# Mutating a minibinder against a Gordonibacter response regulator

The target came from a Gordonibacter response regulator containing a CheY-like receiver domain and a helix-turn-helix DNA-binding domain, and may represent just one domain of that protein.

Target sequence: MTPAPDAVDARCCALAETCGLTPRECDVLRLLARGRSRLRIGIELGIADDTVKTHVKHLYRKAGVASKQHLLDRLETMPDSLSA

Starting minibinder, 75 residues: SEMRAYLDIAEKASGGEYRSAKALANEMLRLGVRPTRKMGRELADEARDSAGMRQSEEEARRIAREIIELFKEYQ

Computed backbone of the complex, before any changes:
Amino acid sequence: MTPAPDAVDARCCALAETCGLTPRECDVLRLLARGRSRLRIGIELGIADDTVKTHVKHLYRKAGVASKQHLLDRLETMPDSLSA
Amino acid sequence: SEMRAYLDIAEKASGGEYRSAKALANEMLRLGVRPTRKMGRELADEARDSAGMRQSEEEARRIAREIIELFKEYQ
């Protein structure tokens, strides 16, 4: 089940703001939220696989999660835009 | 293309959809992607990251080890 792109982006922005993610970490978060593998993320962002792994590690630490599923579960708790 | 097929397989592995290294290798061959040892390492990393999408972290580690061991048999 895939949420609408606007909702996913809004939740990612909310999580990034809450956790203090860097712009690159937020880019990685958005791609993870869309179901992309780390390999695909590296290709899309033009960065090495080891660099993606580092961003994911830092993203997980900042979000207080230990896995992709835990990250996605937390993301689903974030507001999905229209609160304002 | 072969790259697109591999990326699709990697994304399914990262979502916890495969329960065995053999199933991954067979799907790759079915789609015309020749398995390699390097791909084994990459797919193992994806499998470990899928821990919450499997029954347990132990299952994720088991599948990752199986991928590494099986893919050592390829070039």

The site on the target was rich in positive charge. Its helices supplied the basic Arg38, Arg40, Lys53 and Lys68, the hydrophobic Leu39, Ile43 and Leu72, and Tyr60 and Gln69. Its loops added Gly35, Arg36, Ser37 and Ser67.

All structures and outcomes here were computed, and none was measured at the bench. Each step mutated the best design so far and was compared with it.

Step 1. Glutamate 46, in the binder's third helix, was changed to threonine. The starting design could not be placed reliably on the target, so the glutamate had no known partners. The variant ranked worse and was dropped. Its placement was also uncertain, leaving no contacts to explain the result.

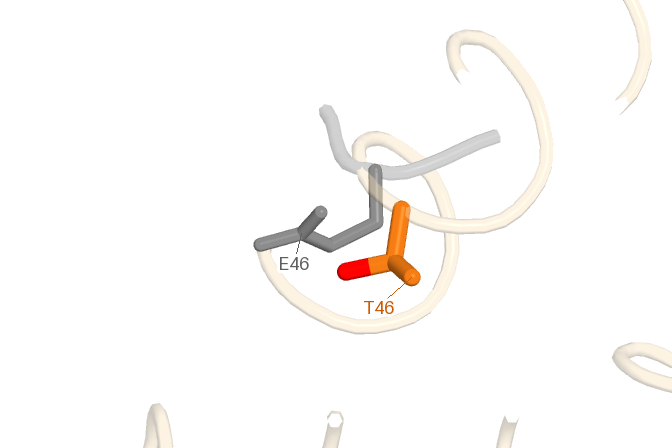
Glutamate 46 to threonine, with the old binder overlaid on the new pose, the old side chain gray and the new one orange; target residues, blue in these close-ups, are too distant to appear here. In every panel, a dashed line is a polar contact in that particular model; the discussion ignores those that don't recur across predictions.

Step 2. Glutamate 11 to aspartate shortened an acidic side chain in the first helix, again with no known partners. This was computed to be highly favorable and was carried forward. The binder now had a well-defined pose, in which Asp11 lay against the target's Arg36 and Arg40, formed salt bridges with both, and hydrogen bonded to the side chain and backbone of Ser37. Since the charge was unchanged, the shorter reach probably let the carboxylate meet all these partners at once.

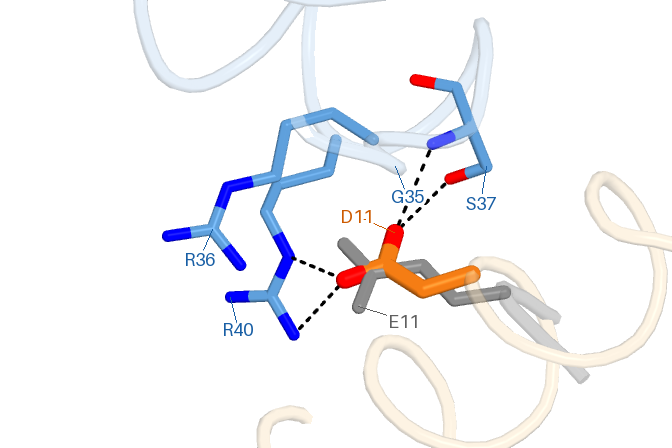
Glutamate 11 to aspartate, with the target's Gly35, Arg36, Ser37 and Arg40.

Step 3. Leucine 24 to isoleucine altered a second-helix residue that had no consistent contact with the target. The design ranked better, and the mutation was kept. Ile24 made no lasting contact either, but the binder's Asp49 gained salt bridges to target Arg38 and Lys68, and the backbone of binder Ser14 gained a hydrogen bond to that lysine. The differently branched side chain may have acted indirectly, by adjusting how the binder's helices packed.

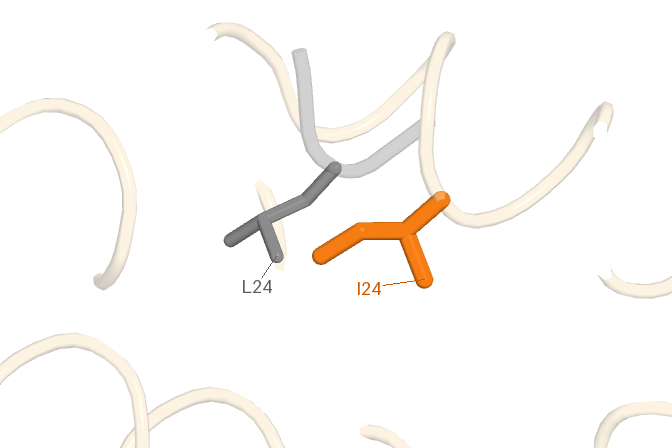
Leucine 24 to isoleucine, with no target residue near enough to draw.

Step 4. Glycine 15 to glutamine was paired with glutamate 46 to glutamine. Gly15 had grazed the target's Lys68, while Glu46 had rested on Ser37 and Arg38 and hydrogen bonded to the backbone of Arg38 and Leu39. The pair was predicted to destabilize the complex greatly and was discarded. Gln15 bonded to the backbone of target Gly35, but Gln46 lost the bond to Leu39. A neutral amide may suit those backbone NH groups less well than a carboxylate, although neither mutation was tested alone.

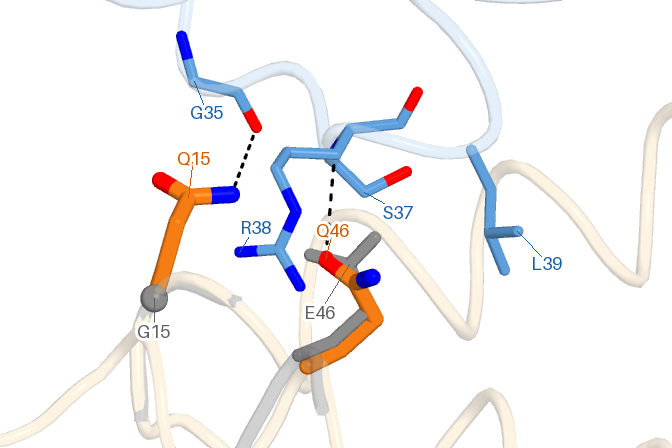
Glycine 15 to glutamine and glutamate 46 to glutamine, with target Gly35, Ser37, Arg38 and Leu39.

Step 5. Methionine 53, a binder loop residue lying against the target's Lys68 and Gln69, was changed to proline. This was predicted to be harmless, but offered no gain and was not kept. Pro53 made no persistent contact, while the binder's Asp49 traded its salt bridge with target Lys68 for hydrogen bonds to Tyr60 and the Lys68 backbone. The methionine's packing was apparently dispensable, or offset by this rearrangement.

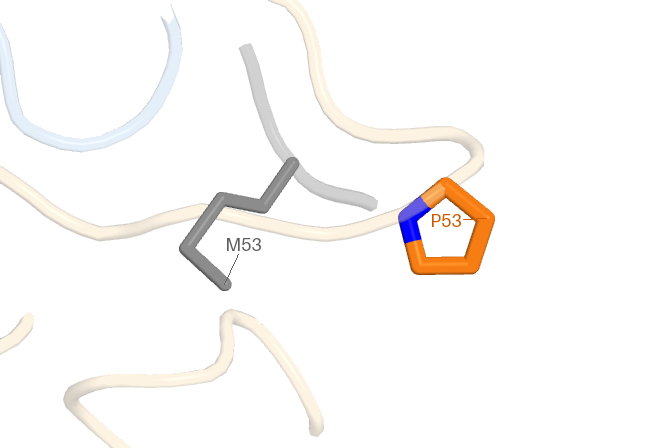
Methionine 53 to proline, with the old binder overlaid on the new pose and no target residue in drawing range.

Step 6. Glutamate 42 to glutamine removed a charge from the third helix, where the side chain had leaned on the target's Leu39. The ranking hardly moved, and glutamate stayed. Gln42 leaned on the same leucine, suggesting that this contact did not depend on charge.

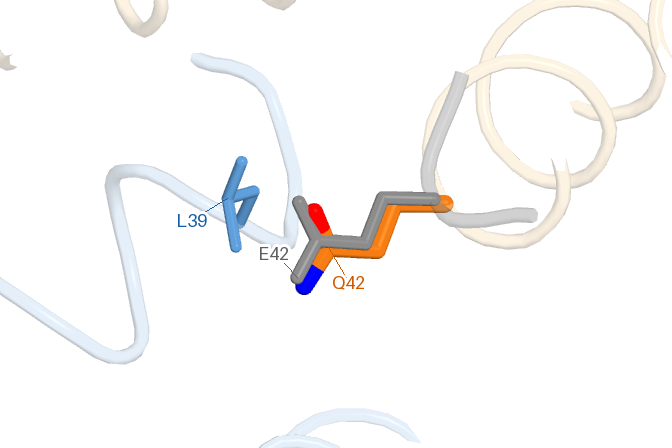
Glutamate 42 to glutamine, beside target Leu39.

Step 7. Aspartate 11 to glutamine came together with aspartate 49 to tryptophan. Asp11 had engaged the target's Arg36, Ser37 and Arg40, and Asp49, in a loop, had formed salt bridges with Arg38 and Lys68. The variant ranked far worse and was set aside. No dependable pose emerged. Removing two acids that faced a basic surface was a plausible cause, but this step could not divide the blame.

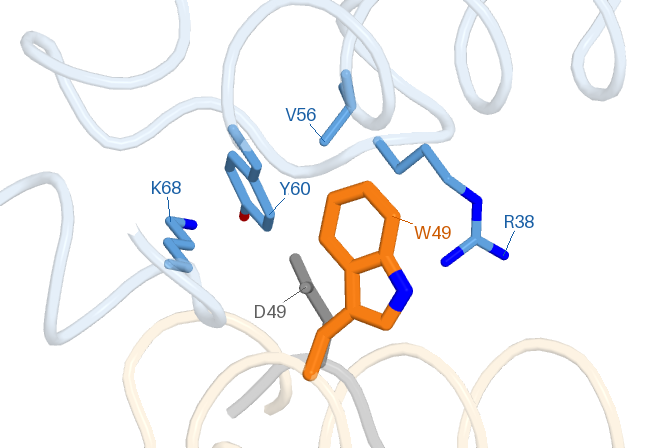
Aspartate 49 to tryptophan, with target Arg38, Val56, Tyr60 and Lys68.

Step 8. Aspartate 11 to leucine put a hydrocarbon in place of the acid that bridged the target's Arg36 and Arg40. The design was predicted to bind much more weakly, so aspartate stayed. The binder's position became uncertain. Leucine branches at the same carbon as aspartate, but its side chain cannot form salt bridges or hydrogen bonds, so a similar shape was apparently not enough.

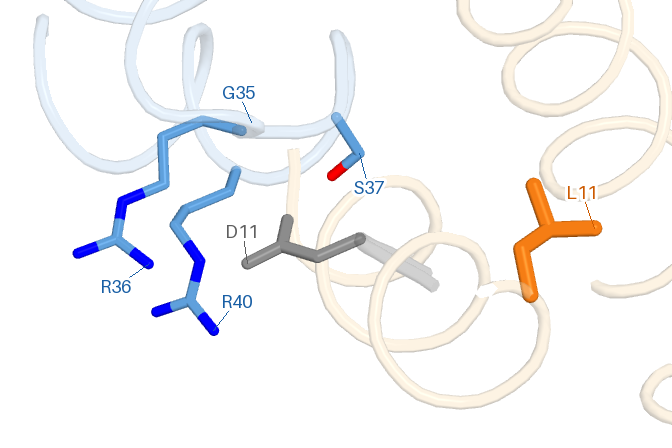
Aspartate 11 to leucine, overlaid on the earlier design's pose, with target Gly35, Arg36, Ser37 and Arg40.

Step 9. Glutamate 46 to aspartate shortened the side chain that had reached the backbone of target Arg38 and Leu39. It was computed to be strongly unfavorable and was rejected. Asp46 only brushed the target's Ser37 and Arg38, and both hydrogen bonds were gone. The backbones of binder Ser14 and Asp45 also lost bonds to the target, though Asp45 gained a salt bridge to Arg38. The same shortening that helped at position 11 probably left this carboxylate out of reach of its partners.

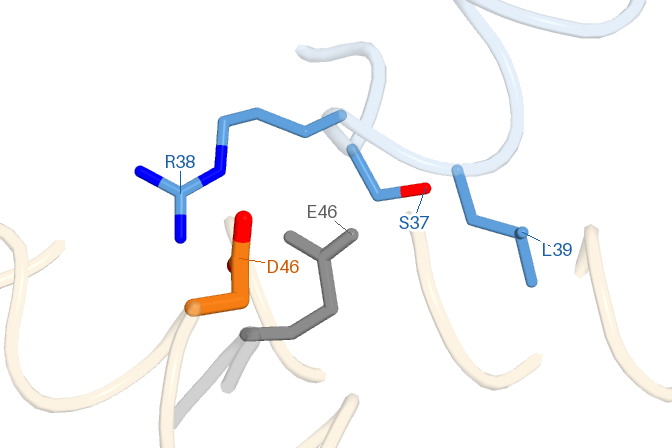
Glutamate 46 to aspartate, with target Ser37, Arg38 and Leu39.

Step 10. Aspartate 11, the partner of target Arg36, Ser37 and Arg40, was changed to isoleucine. Predicted to be very harmful, the mutation was dropped. The complex could no longer be modelled with confidence. Like leucine, isoleucine presumably had little to offer such a polar cluster.

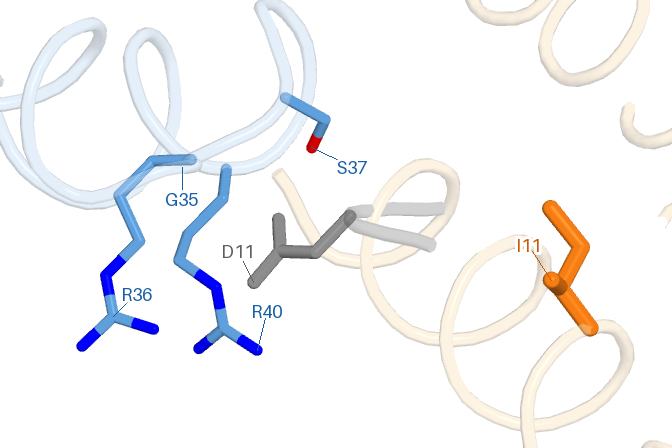
Aspartate 11 to isoleucine, overlaid on the earlier design's pose, with target Gly35, Arg36, Ser37 and Arg40.

Step 11. Aspartate 11 to glutamine was now made alone, replacing the acid between target Arg36 and Arg40 with a longer, neutral amide. It ranked far worse and was not retained. The binder again lacked a reliable pose, so this mutation was enough to cause the kind of loss seen in step 7. Hydrogen bonding ability apparently could not substitute for aspartate's charge and length.

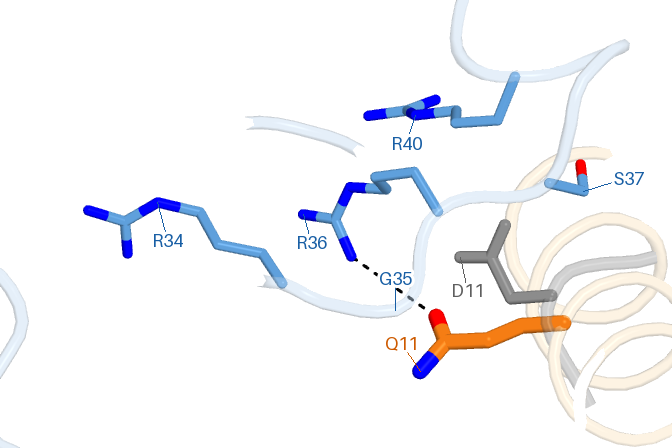
Aspartate 11 to glutamine, with target Arg34, Gly35, Arg36, Ser37 and Arg40.

Step 12. Tyrosine 6 to leucine removed a first-helix ring that had packed against the target's Leu39. Much weaker binding was predicted, and tyrosine stayed. With no trustworthy pose, the new contacts could not be read. The broad ring may have covered Leu39, or supported the binder's own fold, in a way the smaller leucine could not.

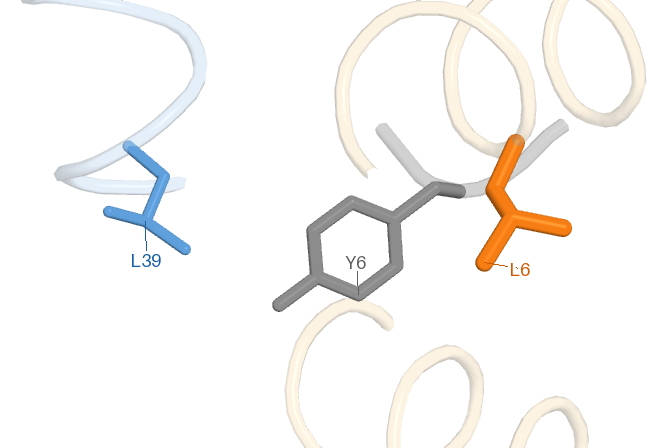
Tyrosine 6 to leucine, beside target Leu39.

Step 13. Glycine 15 to alanine, in the first helix, was combined with glycine 52 to valine, in a loop. The glycines had lightly touched target Lys68 and Gln69, respectively. The combination was computed to be highly unfavorable and was abandoned. Ala15 found no regular partner, and the Val52 backbone hydrogen bonded to Gln69, while binder Asp49 lost its packing on target Arg38 and its salt bridge to Lys68. Valine may have strained a loop that relied on glycine's flexibility, but the alanine could also have contributed.

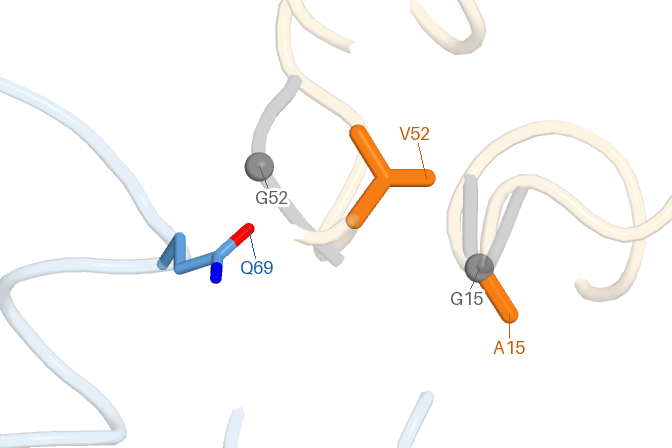
Glycine 52 to valine and glycine 15 to alanine, with the old binder overlaid on the new pose and target Gln69 drawn.

Step 14. Aspartate 11 to glycine deleted the side chain that held target Arg36, Ser37 and Arg40. This was predicted to destabilize the complex severely and was not adopted. No clear pose remained. Glycine is too small to crowd anything, so the missing carboxylate was the likeliest cause, perhaps compounded by a less stable helix.

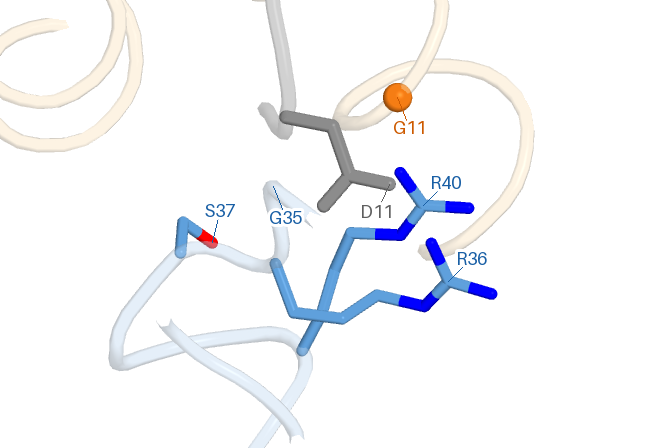
Aspartate 11 to glycine, with target Gly35, Arg36, Ser37 and Arg40.

Step 15. Alanine 10 to glutamine enlarged a first-helix residue that had only skimmed the target's Ser37 and Leu39. The variant ranked worse, so alanine remained. Gln10 packed against Leu39, and binder Glu46 gained a salt bridge to target Arg38. However, the binder's Glu42 lost its packing on Leu39, Glu46 its bond to the Leu39 backbone, and Ser14 a bond to target Lys68. A polar amide beside the leucine may have been poor compensation.

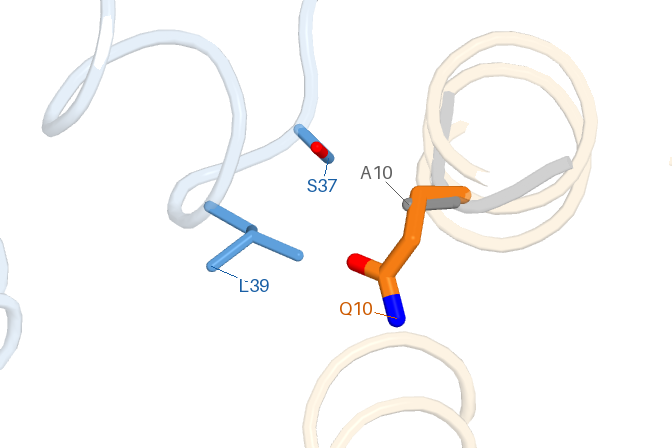
Alanine 10 to glutamine, with target Ser37 and Leu39.

Step 16. Glycine 15 to asparagine was paired with alanine 60 to lysine. Gly15 had made glancing contact with target Lys68, and Ala60, in the binder's fourth helix, had no consistent partner. The pair was predicted to be helpful, and both were carried forward. Asn15 nestled against target Gly35 and bonded to its backbone, while Lys60 just reached Gln69. Binder Asp49 shifted toward target Tyr60 and Ser67, giving up its Lys68 salt bridge. The Gly35 bond may have helped, but glutamine had made it too in step 4, and neither mutation could be credited alone.

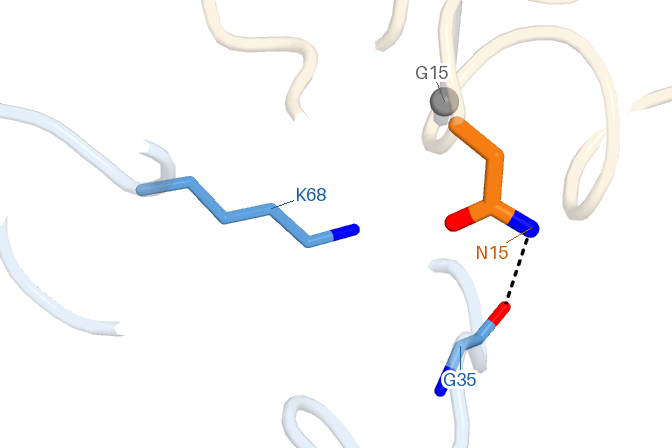
Glycine 15 to asparagine, with target Gly35 and Lys68.

Step 17. Aspartate 8 to tyrosine replaced a first-helix acid that had formed a salt bridge with target Arg40. The variant ranked about level with the best design so far and was not kept. Tyr8 made only faint contact with the arginine. The bridge seemed expendable, perhaps because the binder's Asp11 already paired with Arg40.

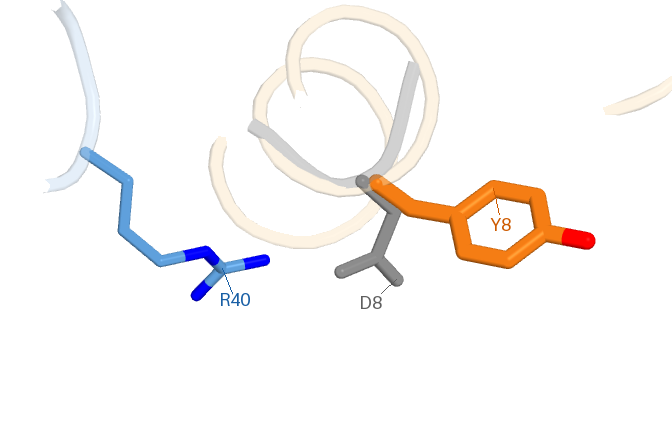
Aspartate 8 to tyrosine, beside target Arg40.

Step 18. Aspartate 8 to tryptophan came with serine 14 to glutamate. Asp8 had paired with target Arg40, while Ser14 had sat against Ser37 and hydrogen bonded to Lys68 through both backbone and side chain. The design was predicted to bind far more weakly and was discarded. It could not be positioned with any certainty. Since position 8 had tolerated tyrosine, suspicion fell on glutamate crowding the serine's space, though the bulkier tryptophan was not ruled out.

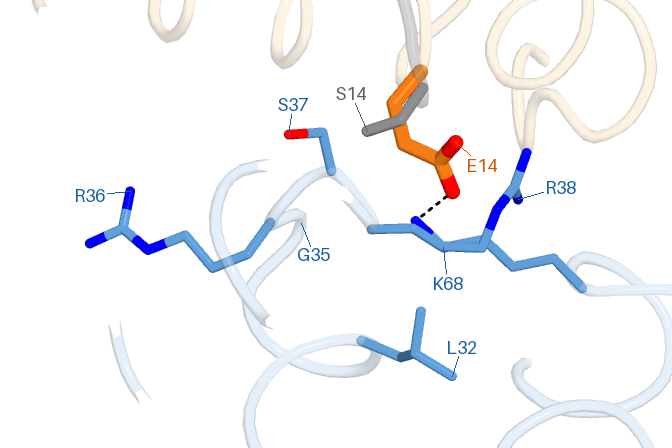
Serine 14 to glutamate, with target residues including Gly35, Ser37, Arg38 and Lys68.

Step 19. Alanine 10 to methionine put a long, nonpolar side chain where alanine had grazed target Ser37 and Leu39. It was computed to be roughly neutral, and alanine stayed. Met10 packed on both residues, while the binder's Glu42 and Glu46 lost the same Leu39 contacts as in step 15. Methionine's greasier surface may have repaid that loss better than glutamine did, although the two were tested in different backgrounds.

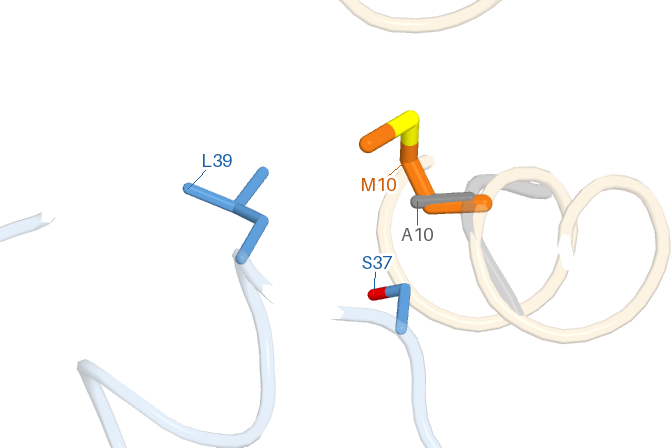
Alanine 10 to methionine, with target Ser37 and Leu39.

The best design overall came from step 16. It carried glutamate 11 to aspartate, glycine 15 to asparagine, leucine 24 to isoleucine and alanine 60 to lysine. It ranked far better than the start, and its interface was predicted with confidence.

Final sequence: SEMRAYLDIADKASNGEYRSAKAIANEMLRLGVRPTRKMGRELADEARDSAGMRQSEEEKRRIAREIIELFKEYQ

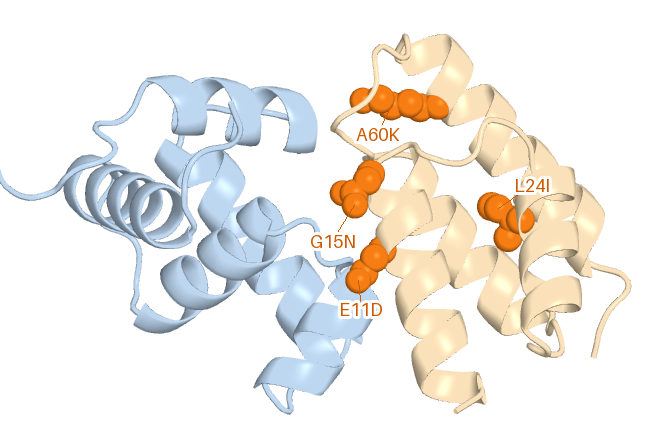
The whole final complex, with the target pale blue, the binder pale orange and the side chains that differ from the start as orange spheres.

Above all, the predictions favored a binder with acids of particular lengths in particular places. Position 11 called for aspartate, to join the target's Arg36, Ser37 and Arg40. Position 46 called for the longer glutamate, to reach the backbone of target Arg38 and Leu39. Charge mattered much less at binder positions 8 and 42.

Around those acids, the favored design covered target Leu39 with Tyr6 and Leu7, the latter untested but also touching Arg40 and Ile43. Its small Ser14 hydrogen bonded to target Lys68, and its loop residues Asp49, Ala51 and Gly52 met the target's Tyr60, Ser67, Lys68 and Gln69. Ile24 was preferred away from the interface, and Asn15 and Lys60 were favored as a pair.

The predictions argued against replacing the binder's Asp11, shortening Glu46, exchanging Tyr6 for leucine or putting glutamine at position 10. Neutralizing Glu46 and enlarging Ser14, Asp49 or Gly52 also looked risky, though that evidence came only from paired mutations.